# Side-chain variants of a nanobody modelled against 3-deoxy-manno-octulosonate cytidylyltransferase

The starting design is a 118-residue nanobody (VHH) that sits with all three CDR loops against bacterial 3-deoxy-manno-octulosonate cytidylyltransferase. All structures and binding outcomes described here are computational predictions, not measurements.

Target sequence: MKTVAIIQARMNSERLPGKTLFQISGRPVLQYIIDRLIHCDGIAEIVVATSVMAENDAVDFYCIERKIACHRGPEEDVAKRFIEVLEKYGYESFVRVNGDSPLIDQRLISKGIKIFFNKNYDLVTNVFPRTYPKGQSVEVIKAESFKAAYSKMEEKDDKEHITRYFYSHSNEYEIFNFESGNYYGDIQLSVDTPRDMRVFENIIKKMDRSHWEYSYEDILRIYQNMTE

Starting design: EVKLVESGGGLVQPGGSLRLSCAASGFTFKFSMMGWYRQTPGKQRDLVADITRFEKIDYGDSVKGRFTISRDNTKNTVYLQMNSLKPEDTAVYYCAASETGVAEPDYWGQGTQVTVSS

Predicted starting complex, target first:
Amino acid sequence: MKTVAIIQARMNSERLPGKTLFQISGRPVLQYIIDRLIHCDGIAEIVVATSVMAENDAVDFYCIERKIACHRGPEEDVAKRFIEVLEKYGYESFVRVNGDSPLIDQRLISKGIKIFFNKNYDLVTNVFPRTYPKGQSVEVIKAESFKAAYSKMEEKDDKEHITRYFYSHSNEYEIFNFESGNYYGDIQLSVDTPRDMRVFENIIKKMDRSHWEYSYEDILRIYQNMTE
Amino acid sequence: EVKLVESGGGLVQPGGSLRLSCAASGFTFKFSMMGWYRQTPGKQRDLVADITRFEKIDYGDSVKGRFTISRDNTKNTVYLQMNSLKPEDTAVYYCAASETGVAEPDYWGQGTQVTVSS
């Protein structure tokens, strides 16, 4: 048991309330993420981390029906939710997965995990700096480094944006960043707004195979053909 | 083409044991959810046991404590160890697979007969 994928997801989004379970082509946004993670080499478990707020009862129920572990923790302290998962399961490392990224390419996650285990890194990332599209973020974090960092997090923003502490103290950590070769960082594949949701739906409608068979490069090709 | 080939069925006395095997090909076995179902004449197929990619297991109520599902990803094979067999376990046993981990299987085997009688 080496690496857990932890999906950060809540129903109470200000821009798109209920987006976590909103259905595109008969499948909730959350399920697209789960599908891709099910097909990810190098992970030992998927855990959905959500808050104790009543709106997220539906997330917990959905996970139970799909035999996906769901952890519920503090609404305001996102980092604490991750700490609680790591303490419960005893994983050596974890992948932070954002609930707004239903087209995450699991091949990039597997790449990050492989790099992580080749050397003694605290964090392997592809967003420091970003060259991949938004919605293709990979962060593989050493569990012990995260636990130690959490004890030092004093700012609310560090607890909300759980990797911010590492980037703002980057001289204190072994951080490795991998890049795409070409710059795609201004392309939006994450889902934050109703427009993003329509783009996501249109991409899915162009797929004639199982969606997890499409790499980020395949998705970019679909996206670019739509914007011409 | 997907293939699920069951083996290990047969005739056994009450209280006996059997081990079923299902050899799988045509899909990525290690990512799949695998299961065993059984059917008696005139009835629907009932879940006996299933096992996810992460080895999370469910059993049908009537077989809990007597049956054990397991998988070997190196051999693309799922097993059902059946102990303390009863006459009511007599059925055709089907191997099943799902690529998404949802309860409804995508693929089915041809089935193997298990008969428990003296």

Numbering is sequential along each chain and follows no antibody scheme. The site centres on a target segment that runs from a helix through a loop into a strand. In the binder's CDR1, K30 forms a salt bridge with target D41, and F31 rests against target H39, C40 and D41. In CDR2, R53 hydrogen-bonds to the target backbone, F54 covers the start of the strand, and K56 pairs with target E45. Binder M33, D50, T52 and D58 gather around target K67, while T100 in CDR3 meets target W212.

Each variant is made from, and compared with, the working design, meaning the highest-ranked sequence up to that point.

## CDR2 along the target's loop and strand

The first change is R to S at position 53, where the arginine lies against target I38 and hydrogen-bonds to the backbone of L37, I38, C40 and I43. This variant ranks far lower than the start. It has no reliable pose from which to read contacts, but serine is probably too short to reach the backbone carbonyls at the end of the helix.

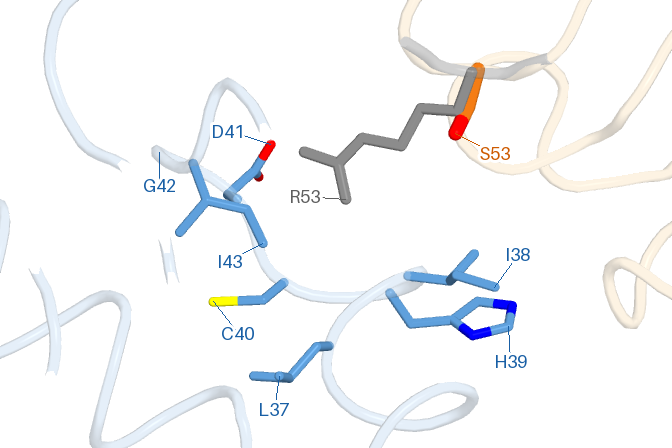
R (gray) to S (orange) at position 53, overlaid on the earlier design's pose, with target residues L37 through I43 in blue. The close-ups each come from a single predicted structure, whose polar contacts are dashed; the text goes by what most predictions agree on, which may be fewer bonds.

F to K at position 54 replaces a ring that covers target I43, A44, E45 and I46. The result again ranks far lower, and the binder cannot be placed with confidence. A flexible, charged chain is likely a poor substitute for a flat nonpolar face, even with the target's acidic E45 nearby.

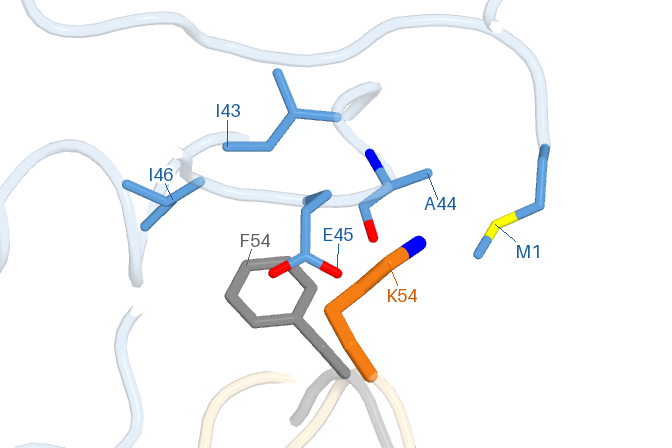
F to K at position 54, overlaid on the earlier design's pose, beside target I43, A44, E45 and I46.

## CDR3 beside the target helices

In CDR3, V to Y at position 102 alters a residue that only grazes target R66. The variant ranks higher and becomes the working design. Tyrosine packs against both Q31 and R66 of the target, suggesting that its longer side chain spans a gap that valine leaves open.

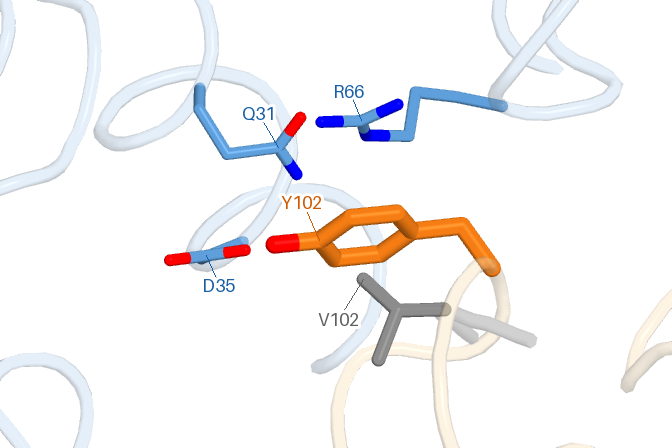
V to Y at position 102, with target Q31, D35 and R66.

## CDR1 and CDR2 around the central segment

With Y102 in place, F to L at position 54 exchanges the ring over target I43 through I46 for a branched aliphatic group. The design ranks far lower and yields no dependable pose. Since leucine is also nonpolar, hydrophobicity alone appears insufficient here.

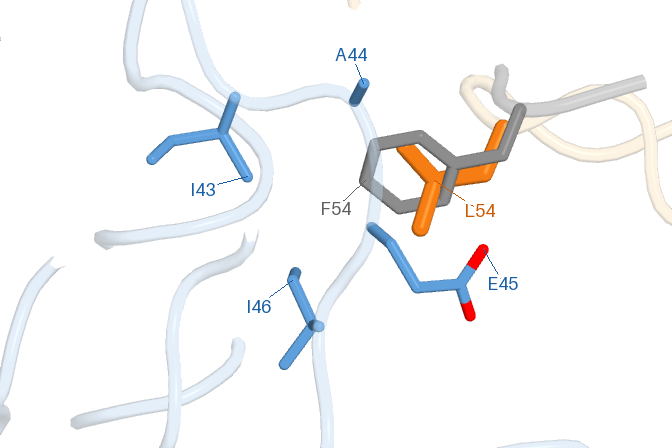
F to L at position 54, shown against target I43 through I46.

The next variant carries R to W at position 53. In the working design, this arginine contacts target I38 and hydrogen-bonds to the backbone of I38, C40 and I43. Tryptophan ranks far lower, with an uncertain placement on the target. Its rigid, neutral indole presumably cannot reproduce the spread of hydrogen-bond donors at the tip of arginine.

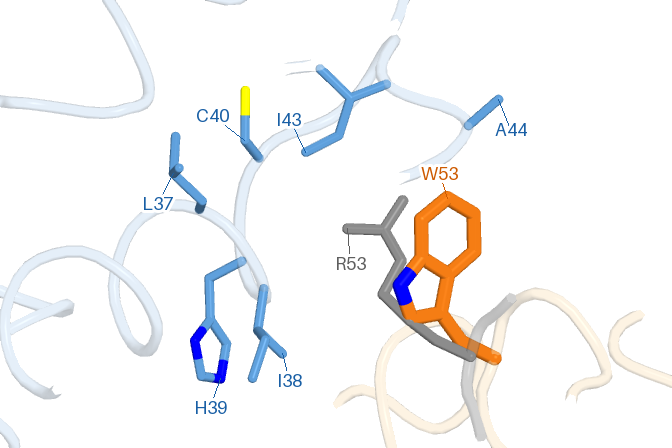
R to W at position 53, superimposed on the earlier design's pose, near target L37, I38, C40 and I43.

F to M at position 54 puts a pliable nonpolar chain where the ring meets target I43 through I46. This variant also ranks far below the working design, and its contacts cannot be assigned reliably. Methionine can adapt to many hydrophobic sites, so the result suggests a preference for the breadth and rigidity of phenylalanine.

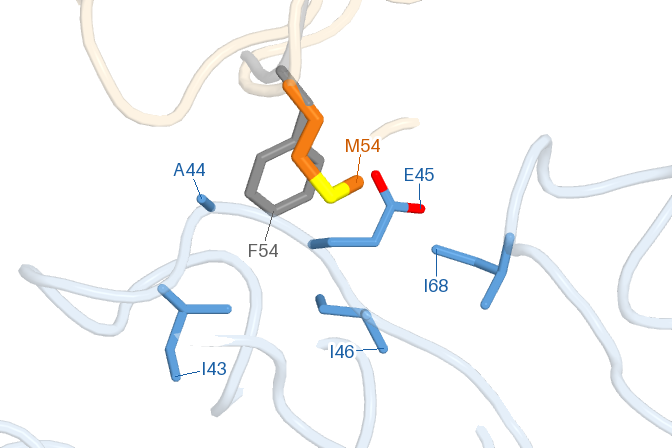
F to M at position 54, with target I43 through I46 and I68.

In CDR1, F to R at position 31 removes the ring lying on target H39, C40 and D41. The change ranks far lower and gives no trustworthy pose. Arginine could in principle pair with target D41, but that possibility apparently does not make up for the lost aromatic packing.

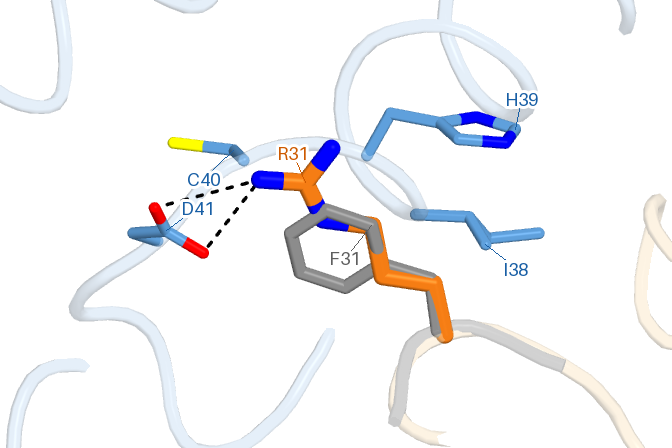
F to R at position 31, beside target I38, H39, C40 and D41.

R to K at position 53 puts a different basic group in place of the one bonded to the backbone of target I38, C40 and I43. Lysine ranks lower, though the drop is smaller than with serine or tryptophan. It still lies against target I38 and bonds to the backbone of I38 and C40, but the bond to I43 is gone. A long, positive side chain thus seems to do part of the job, with the wider guanidinium group needed to bridge the loop.

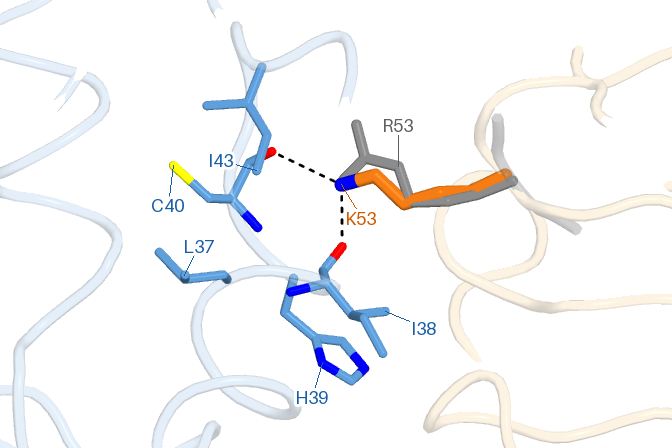
R to K at position 53, with target L37, I38, H39, C40 and I43.

## The helix and strand flanks of the site

Y to D at position 102 swaps the ring resting on target Q31 and R66 for a short acid. The variant ranks lower, so tyrosine stays. Aspartate makes only glancing contact with either target residue and is probably too short to profit from the positive charge of R66.

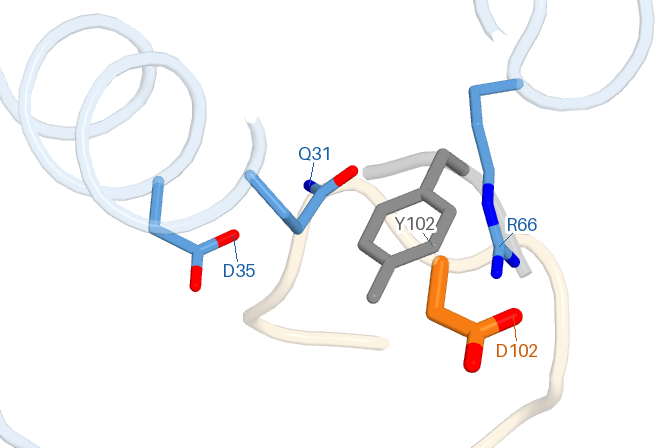
Y to D at position 102, near target Q31, D35 and R66.

On the strand side, F to V at position 54 sets a small, branched residue where phenylalanine covers target I43 through I46. It ranks far lower, and no convincing pose emerges. Valine likely covers too little of this surface, consistent with the leucine and methionine results.

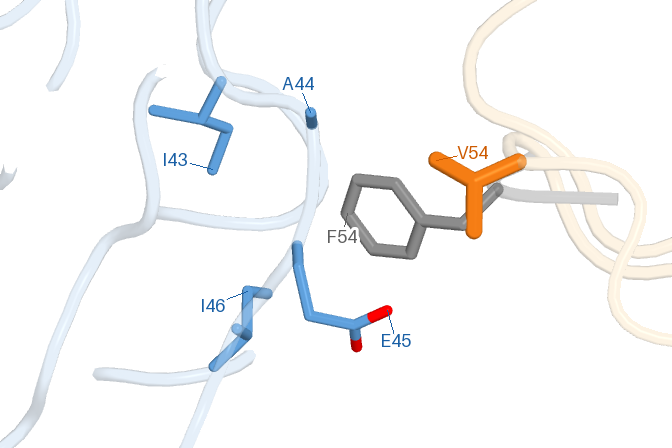
F to V at position 54, overlaid on the earlier design's pose, with target I43 through I46.

## The CDR3 loop and target W212

A to G at position 103 changes a CDR3 residue that has no persistent contact with the target. The variant ranks higher and is carried forward alongside Y102. Glycine has no persistent contact either, so the contacts do not explain the gain. Its extra backbone freedom may help the loop settle, but this is conjecture.

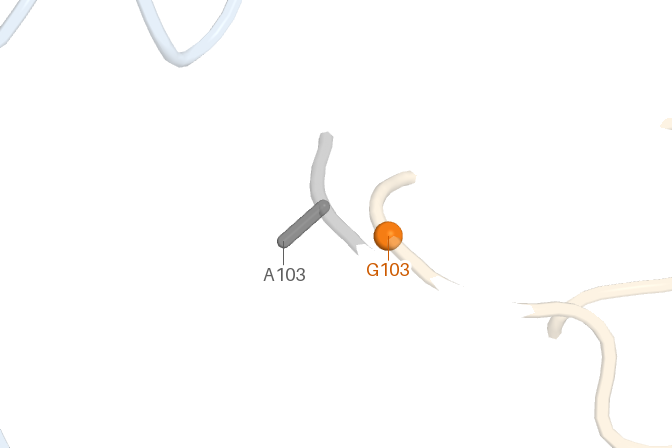
A to G at position 103, with no target residue near enough to be drawn.

Nearby, T to R at position 100 lengthens the side chain that touches target W212. This also ranks higher, and the working design now carries R100, Y102 and G103. Arginine packs against the same tryptophan and gains no new partner. Broader coverage of the indole or a cation–π interaction could account for the result, although the contacts establish neither.

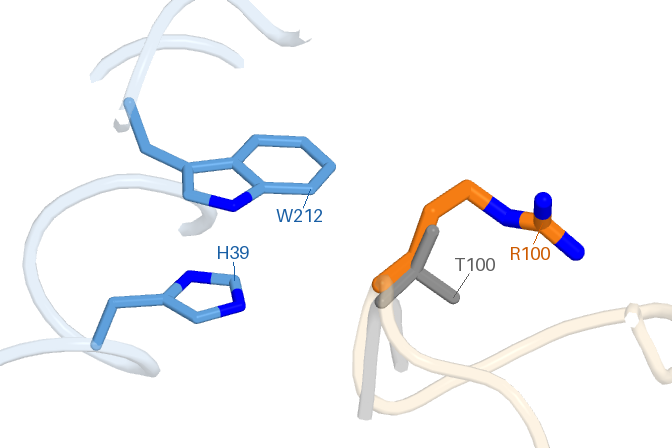
T to R at position 100, with target H39 and W212.

## Aromatic contacts in CDR1 and CDR3

F to Y at position 31 adds a hydroxyl to the ring that contacts target H39, C40 and D41. The variant ranks about level with the working design, which keeps F31. Tyrosine packs against target H39 and D41 and hydrogen-bonds to D41, while the C40 contact drops out. The gain and loss may offset each other, and either ring seems to suit the site.

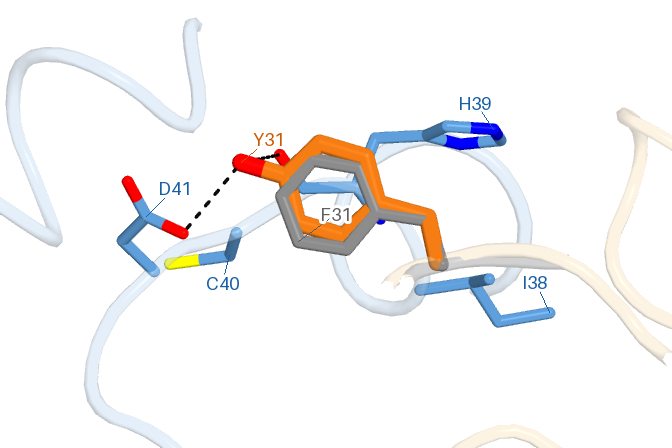
F to Y at position 31, shown with target I38 through D41.

Y to V at position 102 restores the starting residue in the altered CDR3. By this stage, the tyrosine lies against target Q31, I38 and R66 and hydrogen-bonds to Q31 and D35. The reversion ranks lower. Valine still contacts target I38 and R66 but loses Q31 and D35, and binder R100 now sits close to the like-charged target R27. The lost contacts probably explain the decline, perhaps with some contribution from charge repulsion.

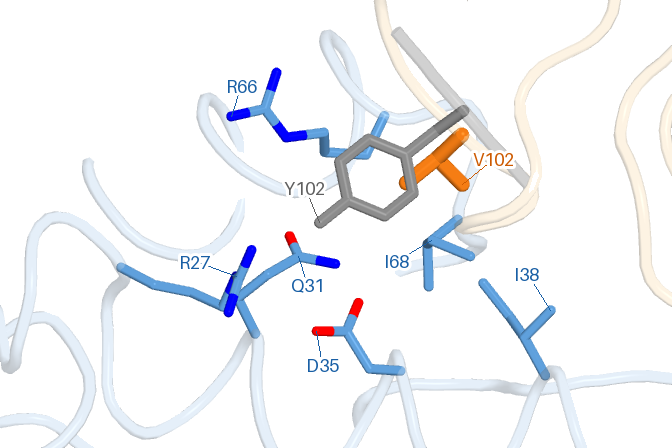
Y to V at position 102, with target R27, Q31, D35, I38 and R66.

## CDR2 near target E45 and K67

K to E at position 56 reverses the charge of the residue that forms a salt bridge with target E45. The variant ranks far lower and has no well-defined pose. The likely cause is that an attractive pair gives way to neighbouring acids that repel each other.

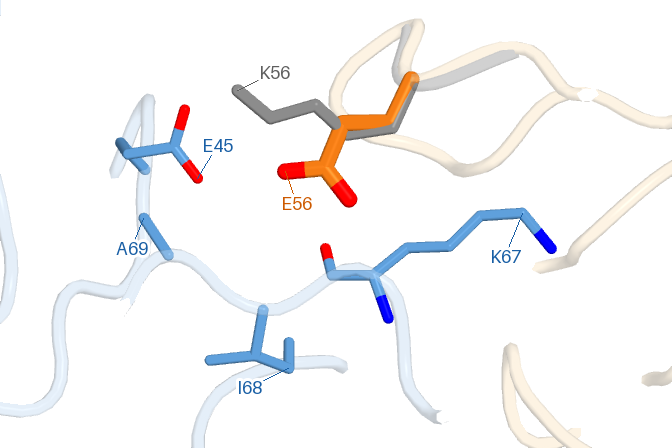
K to E at position 56, superimposed on the earlier design's pose, near target E45, K67, I68 and A69.

D to S at position 58 removes an acid that both lies against target K67 and forms a salt bridge with it. The ranking is essentially unchanged, and D58 is retained. Serine hydrogen-bonds to the same lysine, which may be enough because binder D50 also offers it a negative charge.

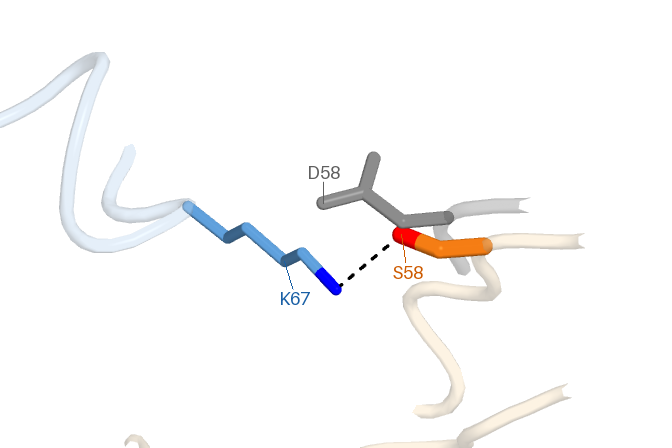
D to S at position 58, beside target K67.

F to D at position 54 introduces a carboxylate in place of the ring on target I43 through I46. It ranks far below the working design, with no reliable placement. Aspartate lacks the broad ring that this position appears to need, and it may also be repelled by target E45.

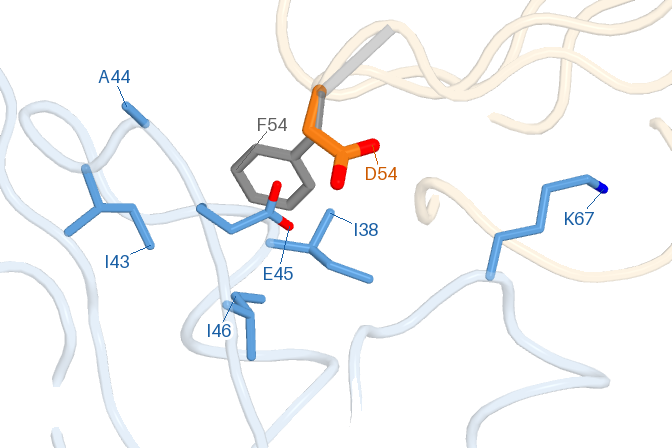
F to D at position 54, overlaid on the earlier design's pose, with target I38, I43 through I46 and K67.

## The whole interface

The best design overall combines T to R at position 100, V to Y at position 102 and A to G at position 103. It ranks far higher than the start, and its interface is predicted with moderate confidence.

Final design: EVKLVESGGGLVQPGGSLRLSCAASGFTFKFSMMGWYRQTPGKQRDLVADITRFEKIDYGDSVKGRFTISRDNTKNTVYLQMNSLKPEDTAVYYCAASERGYGEPDYWGQGTQVTVSS

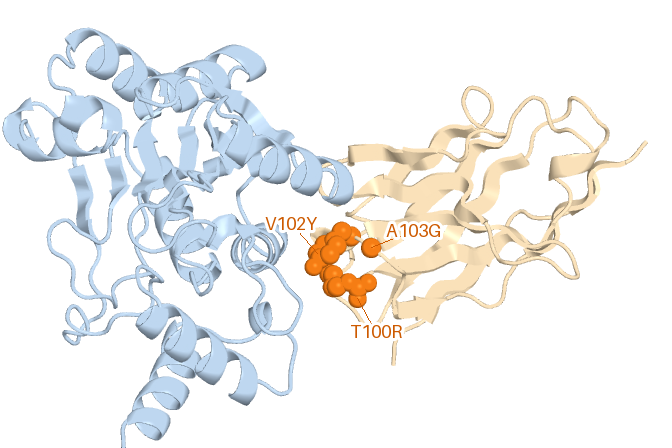
The final complex, with the target in pale blue, the binder in pale orange and the side chains that differ from the start as orange spheres.

The predictions favor a binder that keeps its CDR1 and CDR2 contacts with the target segment from I38 to I46. At binder position 53 they favor arginine, bonded to the target backbone, with lysine only a partial substitute. Position 54 does best with phenylalanine, although no other aromatic residue is tested there. Position 31 accepts phenylalanine or tyrosine, and position 56 favors lysine opposite target E45. Position 58 is more permissive, with either aspartate or serine meeting target K67. Binder K30, D50 and T52 also make contacts, as does E99 through a backbone hydrogen bond with target H39, but their importance is untested.

In CDR3, the predictions favor tyrosine at 102 reaching target Q31, D35, I38 and R66, arginine at 100 against target W212, and glycine at 103. They disfavor aliphatic or charged residues at 54, serine or tryptophan at 53, arginine at 31, an acid at 56, and short side chains at 102.